# Substitutions in a nanobody against a bacterial metal-sulfur cluster assembly factor

The target was a bacterial metal-sulfur cluster assembly factor, possibly a single domain of it: MLSKDELLELIRPVIDPEVGFSIVDMGLIYEAAHNEDGTVNVTMTLTTPMCPLGPQIADEVVATLEKHPDISQATLQWSFSPSWNPATMASDEVKWAMGIFS

The starting nanobody (VHH), numbered sequentially along its chain, was: QVQLQQSGGGLVQAGGSLRLSCAASGRTSDILRMGWFRQAPGKEREFVGGIEIEDGEITYADSVRGRFTISRDDAKATVYLQMNSLKPEDTAVYYCATRLKGVTGVPSPGLNIWGQGTQVTVSS

Backbone model:
């Protein structure tokens, strides 16, 4: 079974097309778990709940995970609670780009 | 078209001091902010401190506040990191970083420019 960190590395190539950073580095993946039956469950959010690119990003996450030989199926659930907060959720590199250090 | 050249670093005993420098060249008028990150083995790269070029506002990570000081020489497009009261926990590769002003059509990560890195080792 892959760890959460290993799953995040598989997802890291998926980019938010409006911002241009990895959705992992932006802190958009709230949970990722690999089950004994080979399935993966992902819980993620968006920069805003009304982002029209959500379905496209979700499809890319699922497709990327399902390329892995130990992943039989991936499912993705949305969560907007808590709201995305880059100051606490994003990597320091993303915060550097956004100018949110204080 | 901004290049960063770092200097300084090395080995020092705990409680000691080091000064790092970062010289920017090329289109330095495009620089929005300059600063420092560090990466210890097995850890993610983390922010140390930075300066906004327009207003000179300086920000430090909590772990270095009061011990590290950022300064700049505008004539040379150079930023310095004075590191005092060094601890073994400060051991890392230190990277100079710049953020360039936004340009339509340039992805946001491409506007972060990094120096080559310099090793700082603090012995106990």
């Amino acid at each position: 079974m892959l760890s959460k960190d290993e799953l995040l590395e598989l997802i890291r190539p998926v980019i938010d097309p409006e911002v241009g950073f990895s959705i992992v580095d932006m802190g958009l993946i709230y949970e990722a778990a690999h089950n004994e039956d080979g399935t993966v469950n992902v819980t993620m959010t968006l920069t805003t709940p009304m982002c029209p690119l959500g379905p496209q990003i979700a499809d890319e996450v699922v497709a990327t995970l399902e390329k892995h030989p130990d992943i039989s199926q991936a499912t993705l659930q949305w969560s907007f609670s808590p709201s995305w907060n880059p100051a606490t959720m994003a990597s320091d590199e993303v915060k550097w780009a956004m100018g949110i250090f204080s | 078209q901004v290049q960063l050249q770092q200097s300084g670093g090395g080995l020092v005993q705990a409680g000691g001091s080091l000064r790092l420098s970062c010289a920017a060249s090329g289109r330095t008028s495009d620089i929005l902010r300059m600063g420092w990150f560090r990466q210890a083995p097995g850890k993610e790269r983390e922010f140390v401190g930075g300066i906004e070029i327009e207003d000179g506002e300086i920000t430090y990570a909590d772990s270095v506040r009061g011990r590290f000081t950022i300064s700049r020489d505008d004539a040379k497009a150079t930023v310095y990191l004075q590191m005092n009261s060094l601890k073994p926990e400060d051991t890392a590769v230190y990277y100079c970083a710049t953020r360039l002003k936004g340009v339509t059509g340039v992805p946001s990560p491409g506007l972060n420019i990094w120096g080559q890195g310099t090793q700082v080792t603090v012995s106990s």

All structures and binding outcomes described here were predicted by computation, not measured.

1. The first mutant combined G35S in CDR1, G50T in CDR2, and A97N and R99K in CDR3. Both glycines had grazed the target's helical Trp96, the nanobody's Ala97 had rested against it, and Arg99 had lain across the target's Trp96 and Ala97. Predicted affinity fell sharply, and the starting design remained the running best. No reliable binding geometry emerged. Enlarging three small residues around one indole ring may have crowded it, although no single substitution could be blamed.

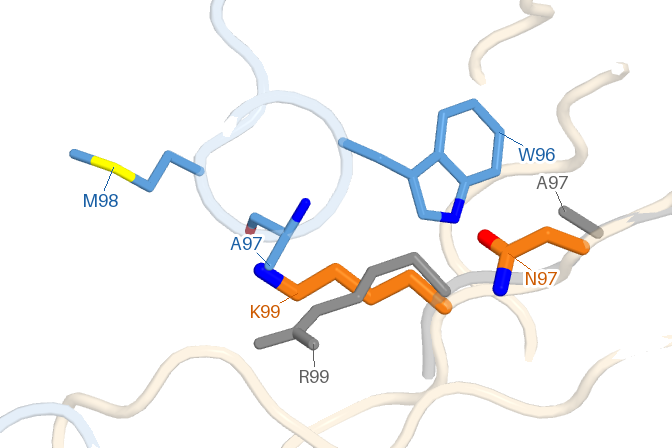
R99K and A97N are overlaid on the earlier pose near target Trp96, Ala97 and Met98, with old side chains in gray, new ones in orange and target residues in blue. Only one of the repeated predictions is pictured each time, with dashes for its possible hydrogen bonds; the text goes by what most predictions agree on, which may be fewer bonds.

2. N112V replaced a CDR3 asparagine that had lightly brushed the target's Phe21, Glu93, Trp96 and Ala97. The mutant underperformed the running best in silico. Valine kept only faint contact with Trp96 and Ala97. The nanobody's Arg33 gained a hydrogen bond to the target's Ala97 backbone and its Phe37 reached Glu93, so the contacts offered no clear explanation.

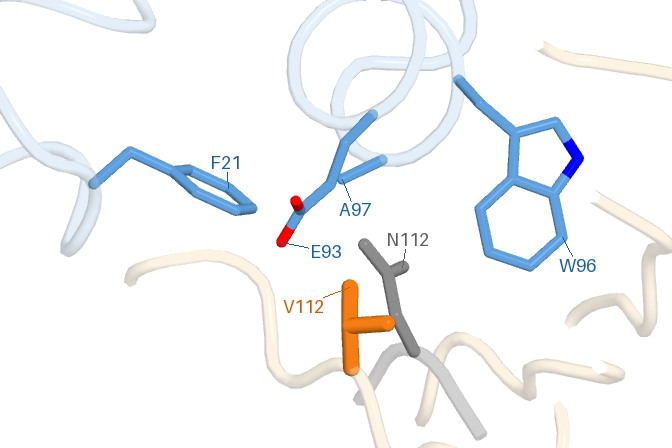
N112V is shown with target Phe21, Glu93, Trp96 and Ala97.

3. R99L exchanged the CDR3 arginine lying over the target's Trp96 and Ala97 for a shorter, uncharged side chain. Predicted affinity was much lower. Leucine nevertheless covered the same residues, and the nanobody's Phe37 added contact with the target's Glu93. The contacts did not account for the loss.

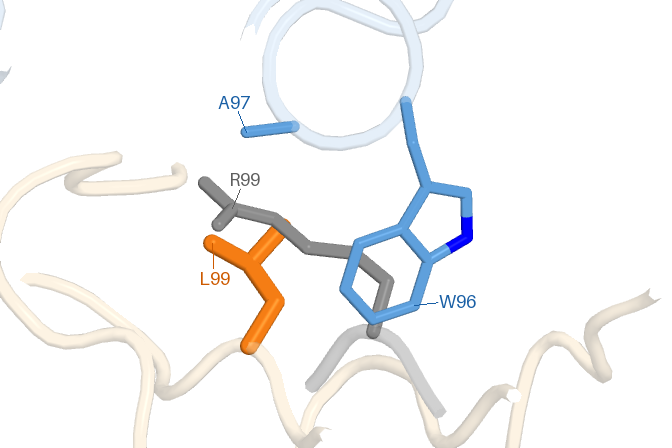
R99L is shown beside target Trp96 and Ala97.

4. This mutant carried G50V, T98V, P109F and N112V. Gly50 and Thr98 had been at the fringe of the target's Trp96, Pro109 in CDR3 had leaned on the target loop at Gly20 and Phe21, and Asn112 had made only glancing contacts. The set was predicted to destabilize the complex severely, and the nanobody could not be placed with confidence. Added bulk at position 50 or 109 was a plausible cause, but neither was tested alone.

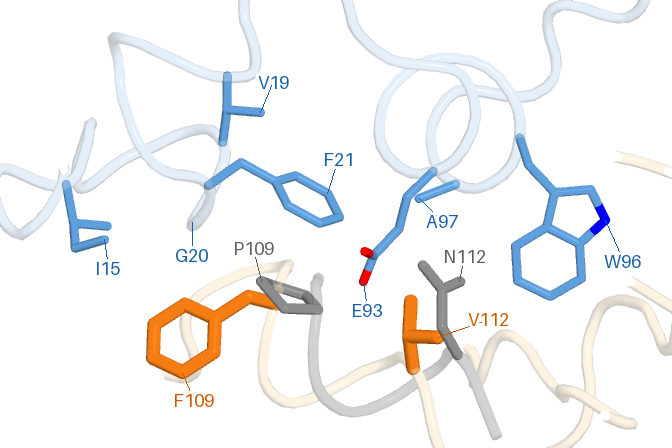
P109F and N112V appear with target residues including Gly20, Phe21, Trp96 and Ala97.

5. G50P, R99Y and S108N were introduced together. Gly50 had skimmed the target's Trp96, Arg99 had covered its Trp96 and Ala97, and Ser108 in CDR3 had touched its Phe21. The combination was computed to be highly unfavorable and gave no dependable pose. Proline restricts the backbone far more than glycine does and may have strained CDR2, though either of the other changes could have contributed.

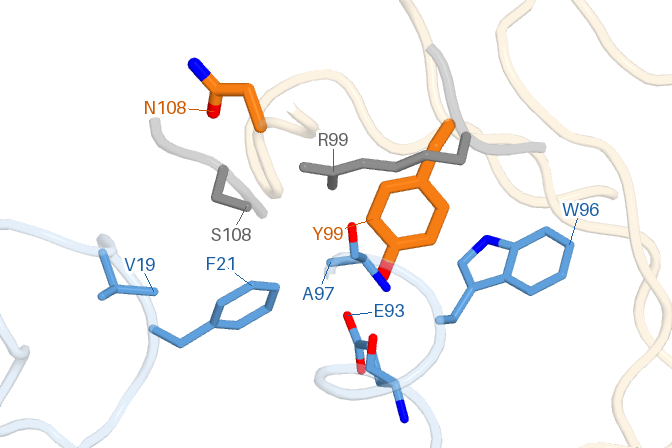
R99Y and S108N are superimposed on the earlier pose near target Val19, Phe21, Trp96 and Ala97.

6. S108I put a hydrophobic side chain in place of the serine that had met the target's Phe21. Predicted affinity dropped steeply, and the binding geometry became uncertain. A nonpolar group would ordinarily suit an aromatic neighbor, but isoleucine branches close to the backbone and perhaps fitted poorly in the loop next to the nanobody's Pro109.

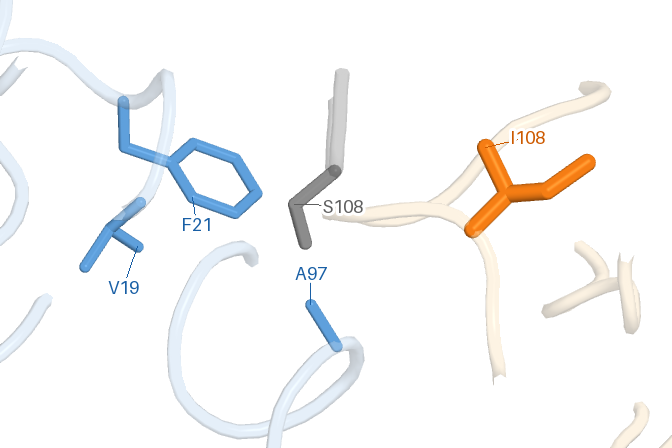
S108I is overlaid on the earlier pose with target Val19, Phe21 and Ala97.

7. The next mutant combined G50E, S108G, P109S and N112Y. Ser108 and Pro109 had both rested on the target's Phe21, with the proline also reaching Gly20, while Gly50 and Asn112 had been marginal neighbors of its Trp96. It underperformed the running best in silico by a wide margin, with no trustworthy pose. A charge near the indole, a looser CDR3 or the bulky tyrosine could each have been responsible.

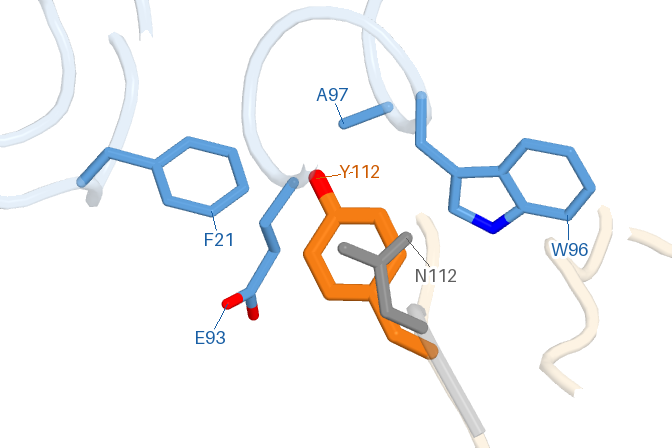
N112Y is superimposed on the earlier pose among target Phe21, Glu93, Trp96 and Ala97.

8. I53W in CDR2 was combined with P109G and N112V in CDR3. Ile53 had made no lasting target contact, Pro109 had leaned on the target's Gly20 and Phe21, and Asn112 had sat loosely between the target's loop and helix. Predicted affinity rose, and all three substitutions passed into a new running best. Gly109 formed a main-chain hydrogen bond with the target's Val19, which the nanobody's Pro107 now also touched, whereas Trp53 made no stable contact and Val112 only light ones. As in mutant 2, Arg33 gained a bond to the target's Ala97 and Phe37 reached its Glu93, while the nanobody's Thr59 eased away from the target's Phe101. Glycine supplies flexibility and the amide hydrogen that proline lacks, so it probably let CDR3 pair with the target loop, although its effect was not isolated.

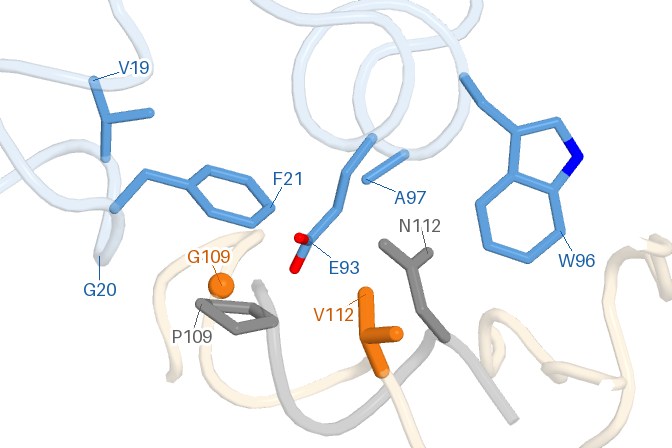
P109G and N112V are shown with target Val19, Gly20, Phe21, Glu93, Trp96 and Ala97.

9. S108L altered a serine whose backbone was by now hydrogen-bonded to that of the target's Val19. The substitution was predicted to stabilize the complex, and the mutant became the running best. Leucine preserved the bond and nestled among the target's Val19, Phe21, Ala97 and Met98, while the nanobody's framework Trp114 gained a hydrogen bond to the target's Glu93. The likely benefit was the filling of a hydrophobic patch between loop and helix. The contrast with isoleucine in mutant 6 could reflect leucine's more distant branch point, the remodelled CDR3, or both.

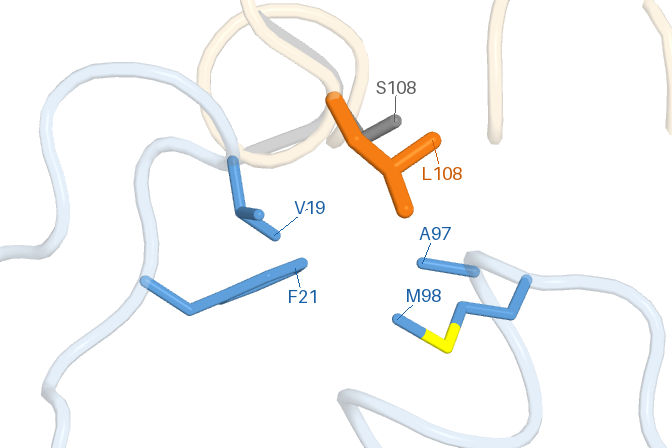
S108L is shown among target Val19, Phe21, Ala97 and Met98.

10. M34R in CDR1 was joined by E54D and I58L in CDR2. Met34 had only grazed the target's Trp96, and the other two had no persistent contact. Predicted affinity was essentially unchanged, and the substitutions were not kept. The new residues were just as peripheral, which probably explained the tolerance. The bond from the nanobody's Trp114 to the target's Glu93 disappeared without evident cost.

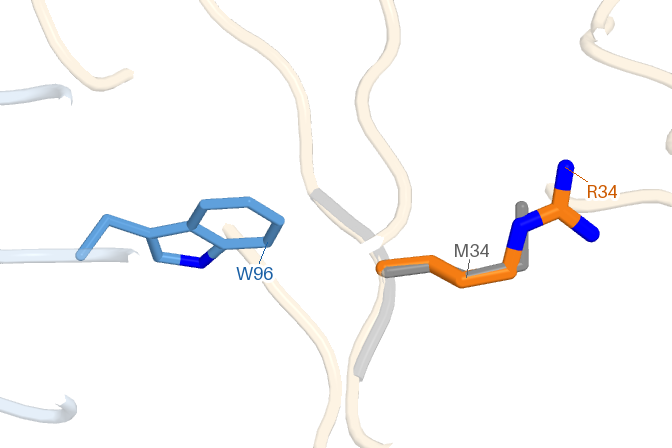
M34R is shown near target Trp96.

11. This mutant carried G35M, R99K and G109P. Gly35 had bordered the target's Trp96, Arg99 had covered the target's Trp96 and Ala97 and hydrogen-bonded to the latter's backbone, and Gly109 had paired with its Val19. Predicted affinity was far lower, and no convincing pose was found. Restoring proline removed the amide hydrogen at position 109, and methionine may have crowded the indole, but the effects could not be separated.

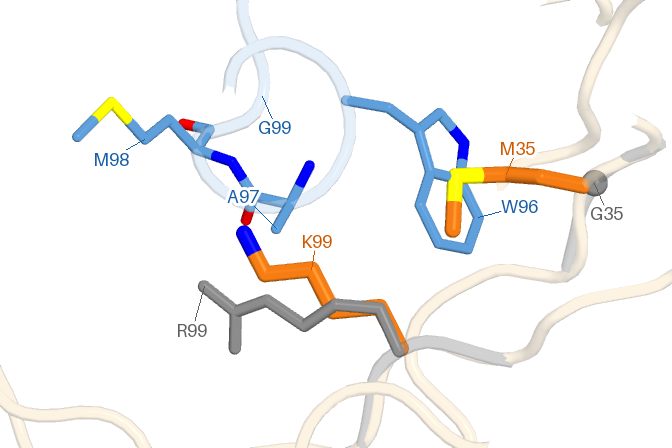
R99K and G35M are overlaid on the earlier pose near target Trp96, Ala97, Met98 and Gly99.

12. G35P, L108F and G109P changed the glycine bordering the target's Trp96, the leucine in its hydrophobic patch, and the glycine paired with its Val19. Together they were computed to be strongly unfavorable, leaving the pose unresolved. As in mutant 11, the glycines at 35 and 109 had both been replaced, suggesting that at least one mattered. The rigid phenyl ring may also have suited the patch poorly.

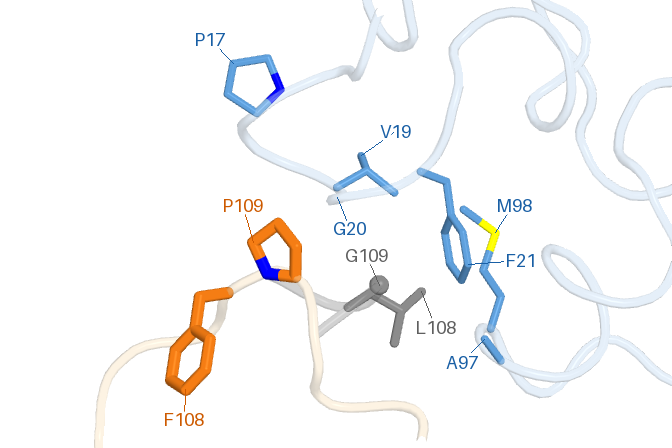
L108F and G109P are superimposed on the earlier pose near target Val19, Gly20, Phe21, Ala97 and Met98.

13. R33P replaced the CDR1 arginine that had lain against the target's Trp96 and hydrogen-bonded to the backbone of its Trp96 and Ala97. Predicted affinity fell heavily. Proline made no stable target contact, and the nanobody's Arg99 and Trp114 lost their hydrogen bonds as well. A new salt bridge from the nanobody's Arg45 to the target's Glu93 did not compensate. Arginine's long, hydrogen-donating side chain had probably anchored this part of the helix, though proline may also have distorted CDR1.

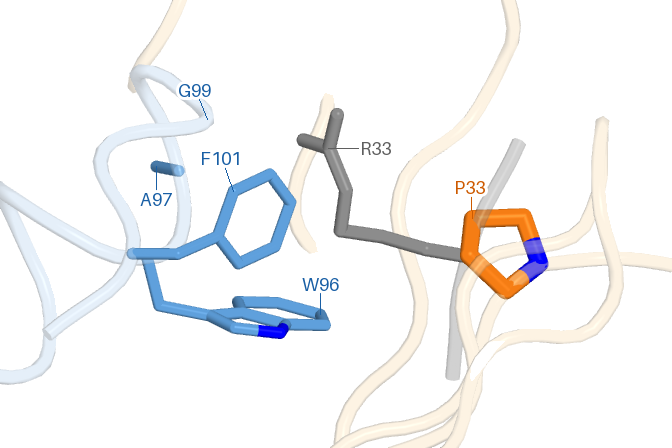
R33P is shown with target Trp96, Ala97, Gly99 and Phe101.

14. R33N was combined with P107A and L108K. Arg33 had gripped the target's helix backbone, Pro107 had rested on its Val19 and Gly20, and Leu108 had occupied its hydrophobic patch. The changes were predicted to destabilize the complex greatly, and no reliable geometry remained. Asparagine was probably too short to stand in for arginine, and lysine would have brought a charge into nonpolar surroundings, though neither was tested separately.

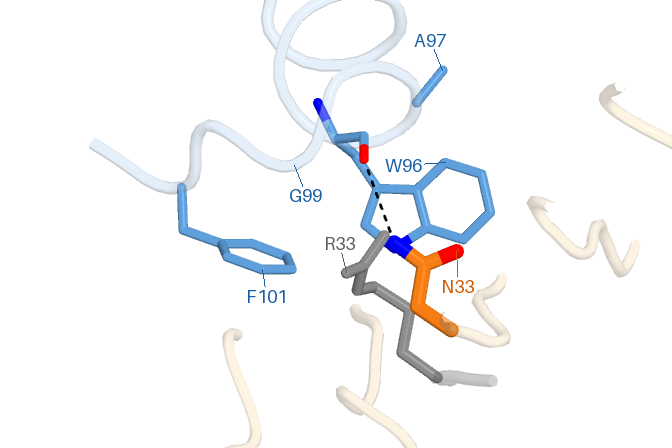
R33N is shown near target Trp96, Ala97, Gly99 and Phe101.

15. G110R placed a large, charged side chain at a CDR3 position with no sustained target contact. The mutant performed about level with the running best in silico and was set aside. Arginine did not engage the target either, and presumably faced solvent. The nanobody's Pro107 lost contact with the target's Gly20 and Trp114 lost its bond to Glu93, with little apparent consequence.

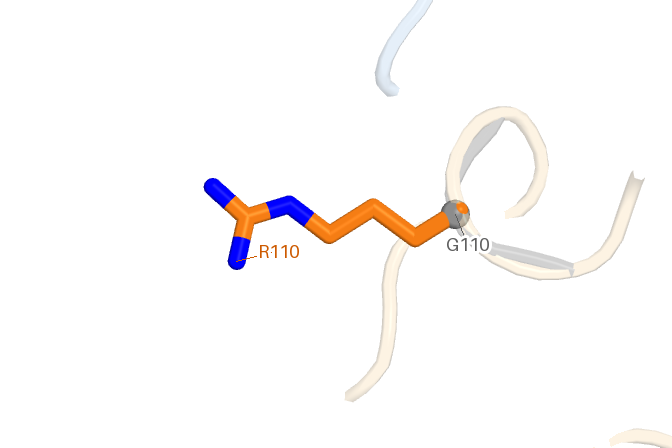
G110R is shown with no target residue close enough to be drawn.

16. L108M exchanged the leucine among the target's Val19, Phe21, Ala97 and Met98 for an unbranched residue of similar size. Predicted affinity held steady, and leucine was retained. Methionine kept the main-chain bond to Val19 and touched the rest of the patch, but no longer packed against Val19. The nanobody's Val112 closed on the target's Trp96, and Trp114 lost its bond to Glu93. The patch seemed to accept either flexible hydrophobic side chain.

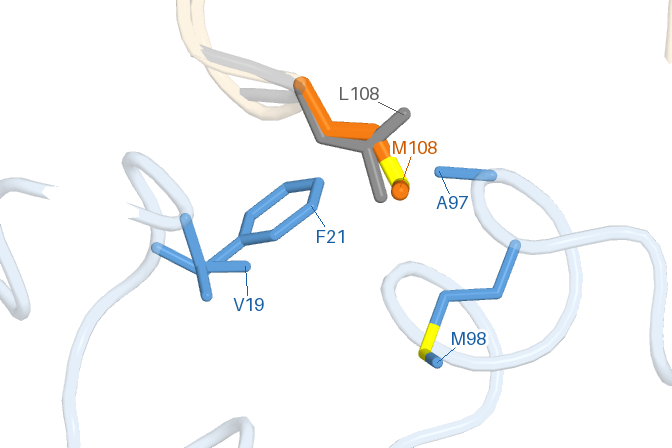
L108M is shown among target Val19, Phe21, Ala97 and Met98.

17. T98V swapped a hydroxyl for a methyl group on a CDR3 residue that had scarcely reached the target's Trp96. The substitution was computed to be neutral and was not carried forward. Valine has nearly the same shape and made the same marginal contact, so this change was unlikely to have caused the loss in mutant 4 by itself.

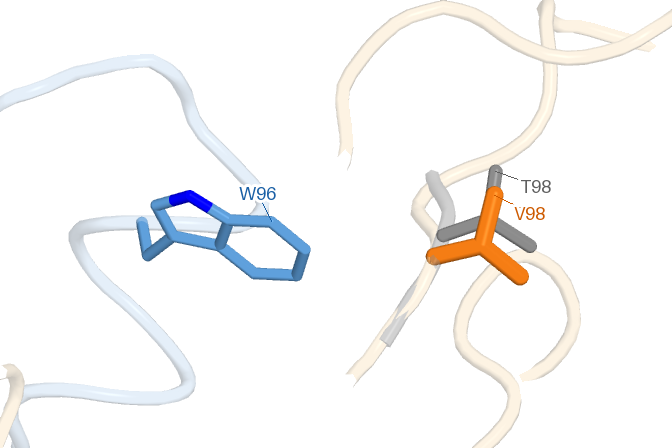
T98V is shown near target Trp96.

18. M34R, R99L, G102P and G110R were made together. Met34 had skirted the target's Trp96, Arg99 had covered its Trp96 and Ala97 with a hydrogen bond to the latter's backbone, and the two CDR3 glycines had no lasting contact. Predicted affinity was higher, and this mutant became the running best with all four substitutions. Leu99 gave up the hydrogen bond but kept the packing, Arg34 stayed marginal, and Pro102 and Arg110 did not engage the target. The nanobody's Val112 settled against Trp96, while Pro107 left the target's Gly20. Since R99L alone had been very unfavorable in mutant 3, its effect appeared to depend on context. Leucine may have complemented the now more hydrophobic CDR3, or proline may have stiffened the loop, but no substitution could be credited individually.

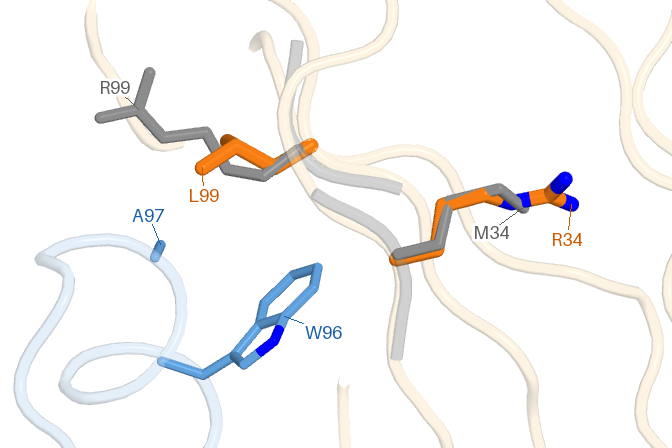
R99L and M34R are shown with target Trp96 and Ala97.

19. T59Y enlarged a CDR2 threonine that had been in faint contact with the target's Phe101. Predicted affinity stayed about the same, and the running best stood. Tyrosine did pack against Phe101, but this aromatic contact, probably at the rim of the interface, brought no clear predicted gain.

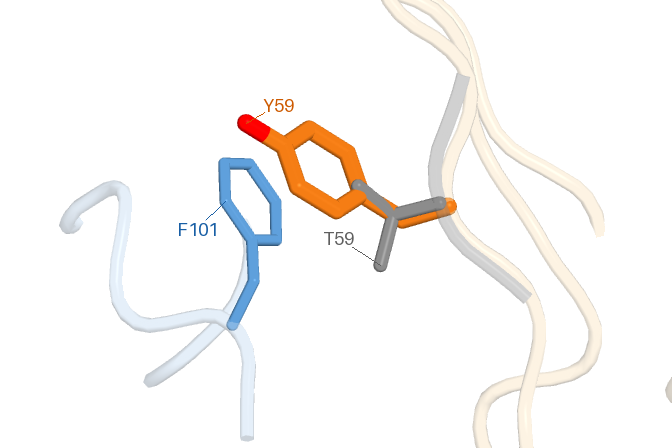
T59Y is shown beside target Phe101.

The best design overall was mutant 18, carrying M34R, I53W, R99L, G102P, S108L, P109G, G110R and N112V. It far outperformed the starting nanobody in silico, and its interface was predicted with confidence. Its sequence was: QVQLQQSGGGLVQAGGSLRLSCAASGRTSDILRRGWFRQAPGKEREFVGGIEWEDGEITYADSVRGRFTISRDDAKATVYLQMNSLKPEDTAVYYCATLLKPVTGVPLGRLVIWGQGTQVTVSS

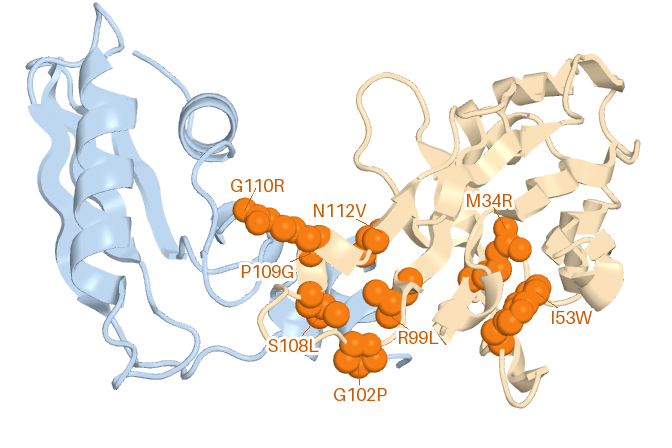
The whole final complex is shown with the target in pale blue, the nanobody in pale orange and the side chains that differ from the start as orange spheres.

The predictions favored a binder that enclosed the target's Trp96 with largely nonpolar groups, supplied here by the nanobody's Phe37, Phe47, Ala97, Leu99 and Val112. Leucine and valine at those last two positions were favored only alongside other changes. A long hydrogen-bond donor, Arg33, held the backbone of the target's Trp96 and Ala97. Further along the helix, the nanobody's Phe37, Phe47 and Trp114 met the target's Asp92 and Glu93.

At the target's loop, the predictions favored main-chain pairing of Val19 with nanobody positions 108 and 109, with glycine at 109 and Pro107 packed alongside. Position 108 was best served by leucine or methionine, reaching the target's Phe21, Ala97 and Met98.

They argued against replacing Arg33 and, on the starting loop, against isoleucine at 108. Larger residues at 35 or 50, a return to proline at 109, and a charged or aromatic residue at 108 also appeared worth avoiding, although these were seen only in combinations. Extra packing on the target's Phe101 and isolated changes at the periphery offered little predicted benefit.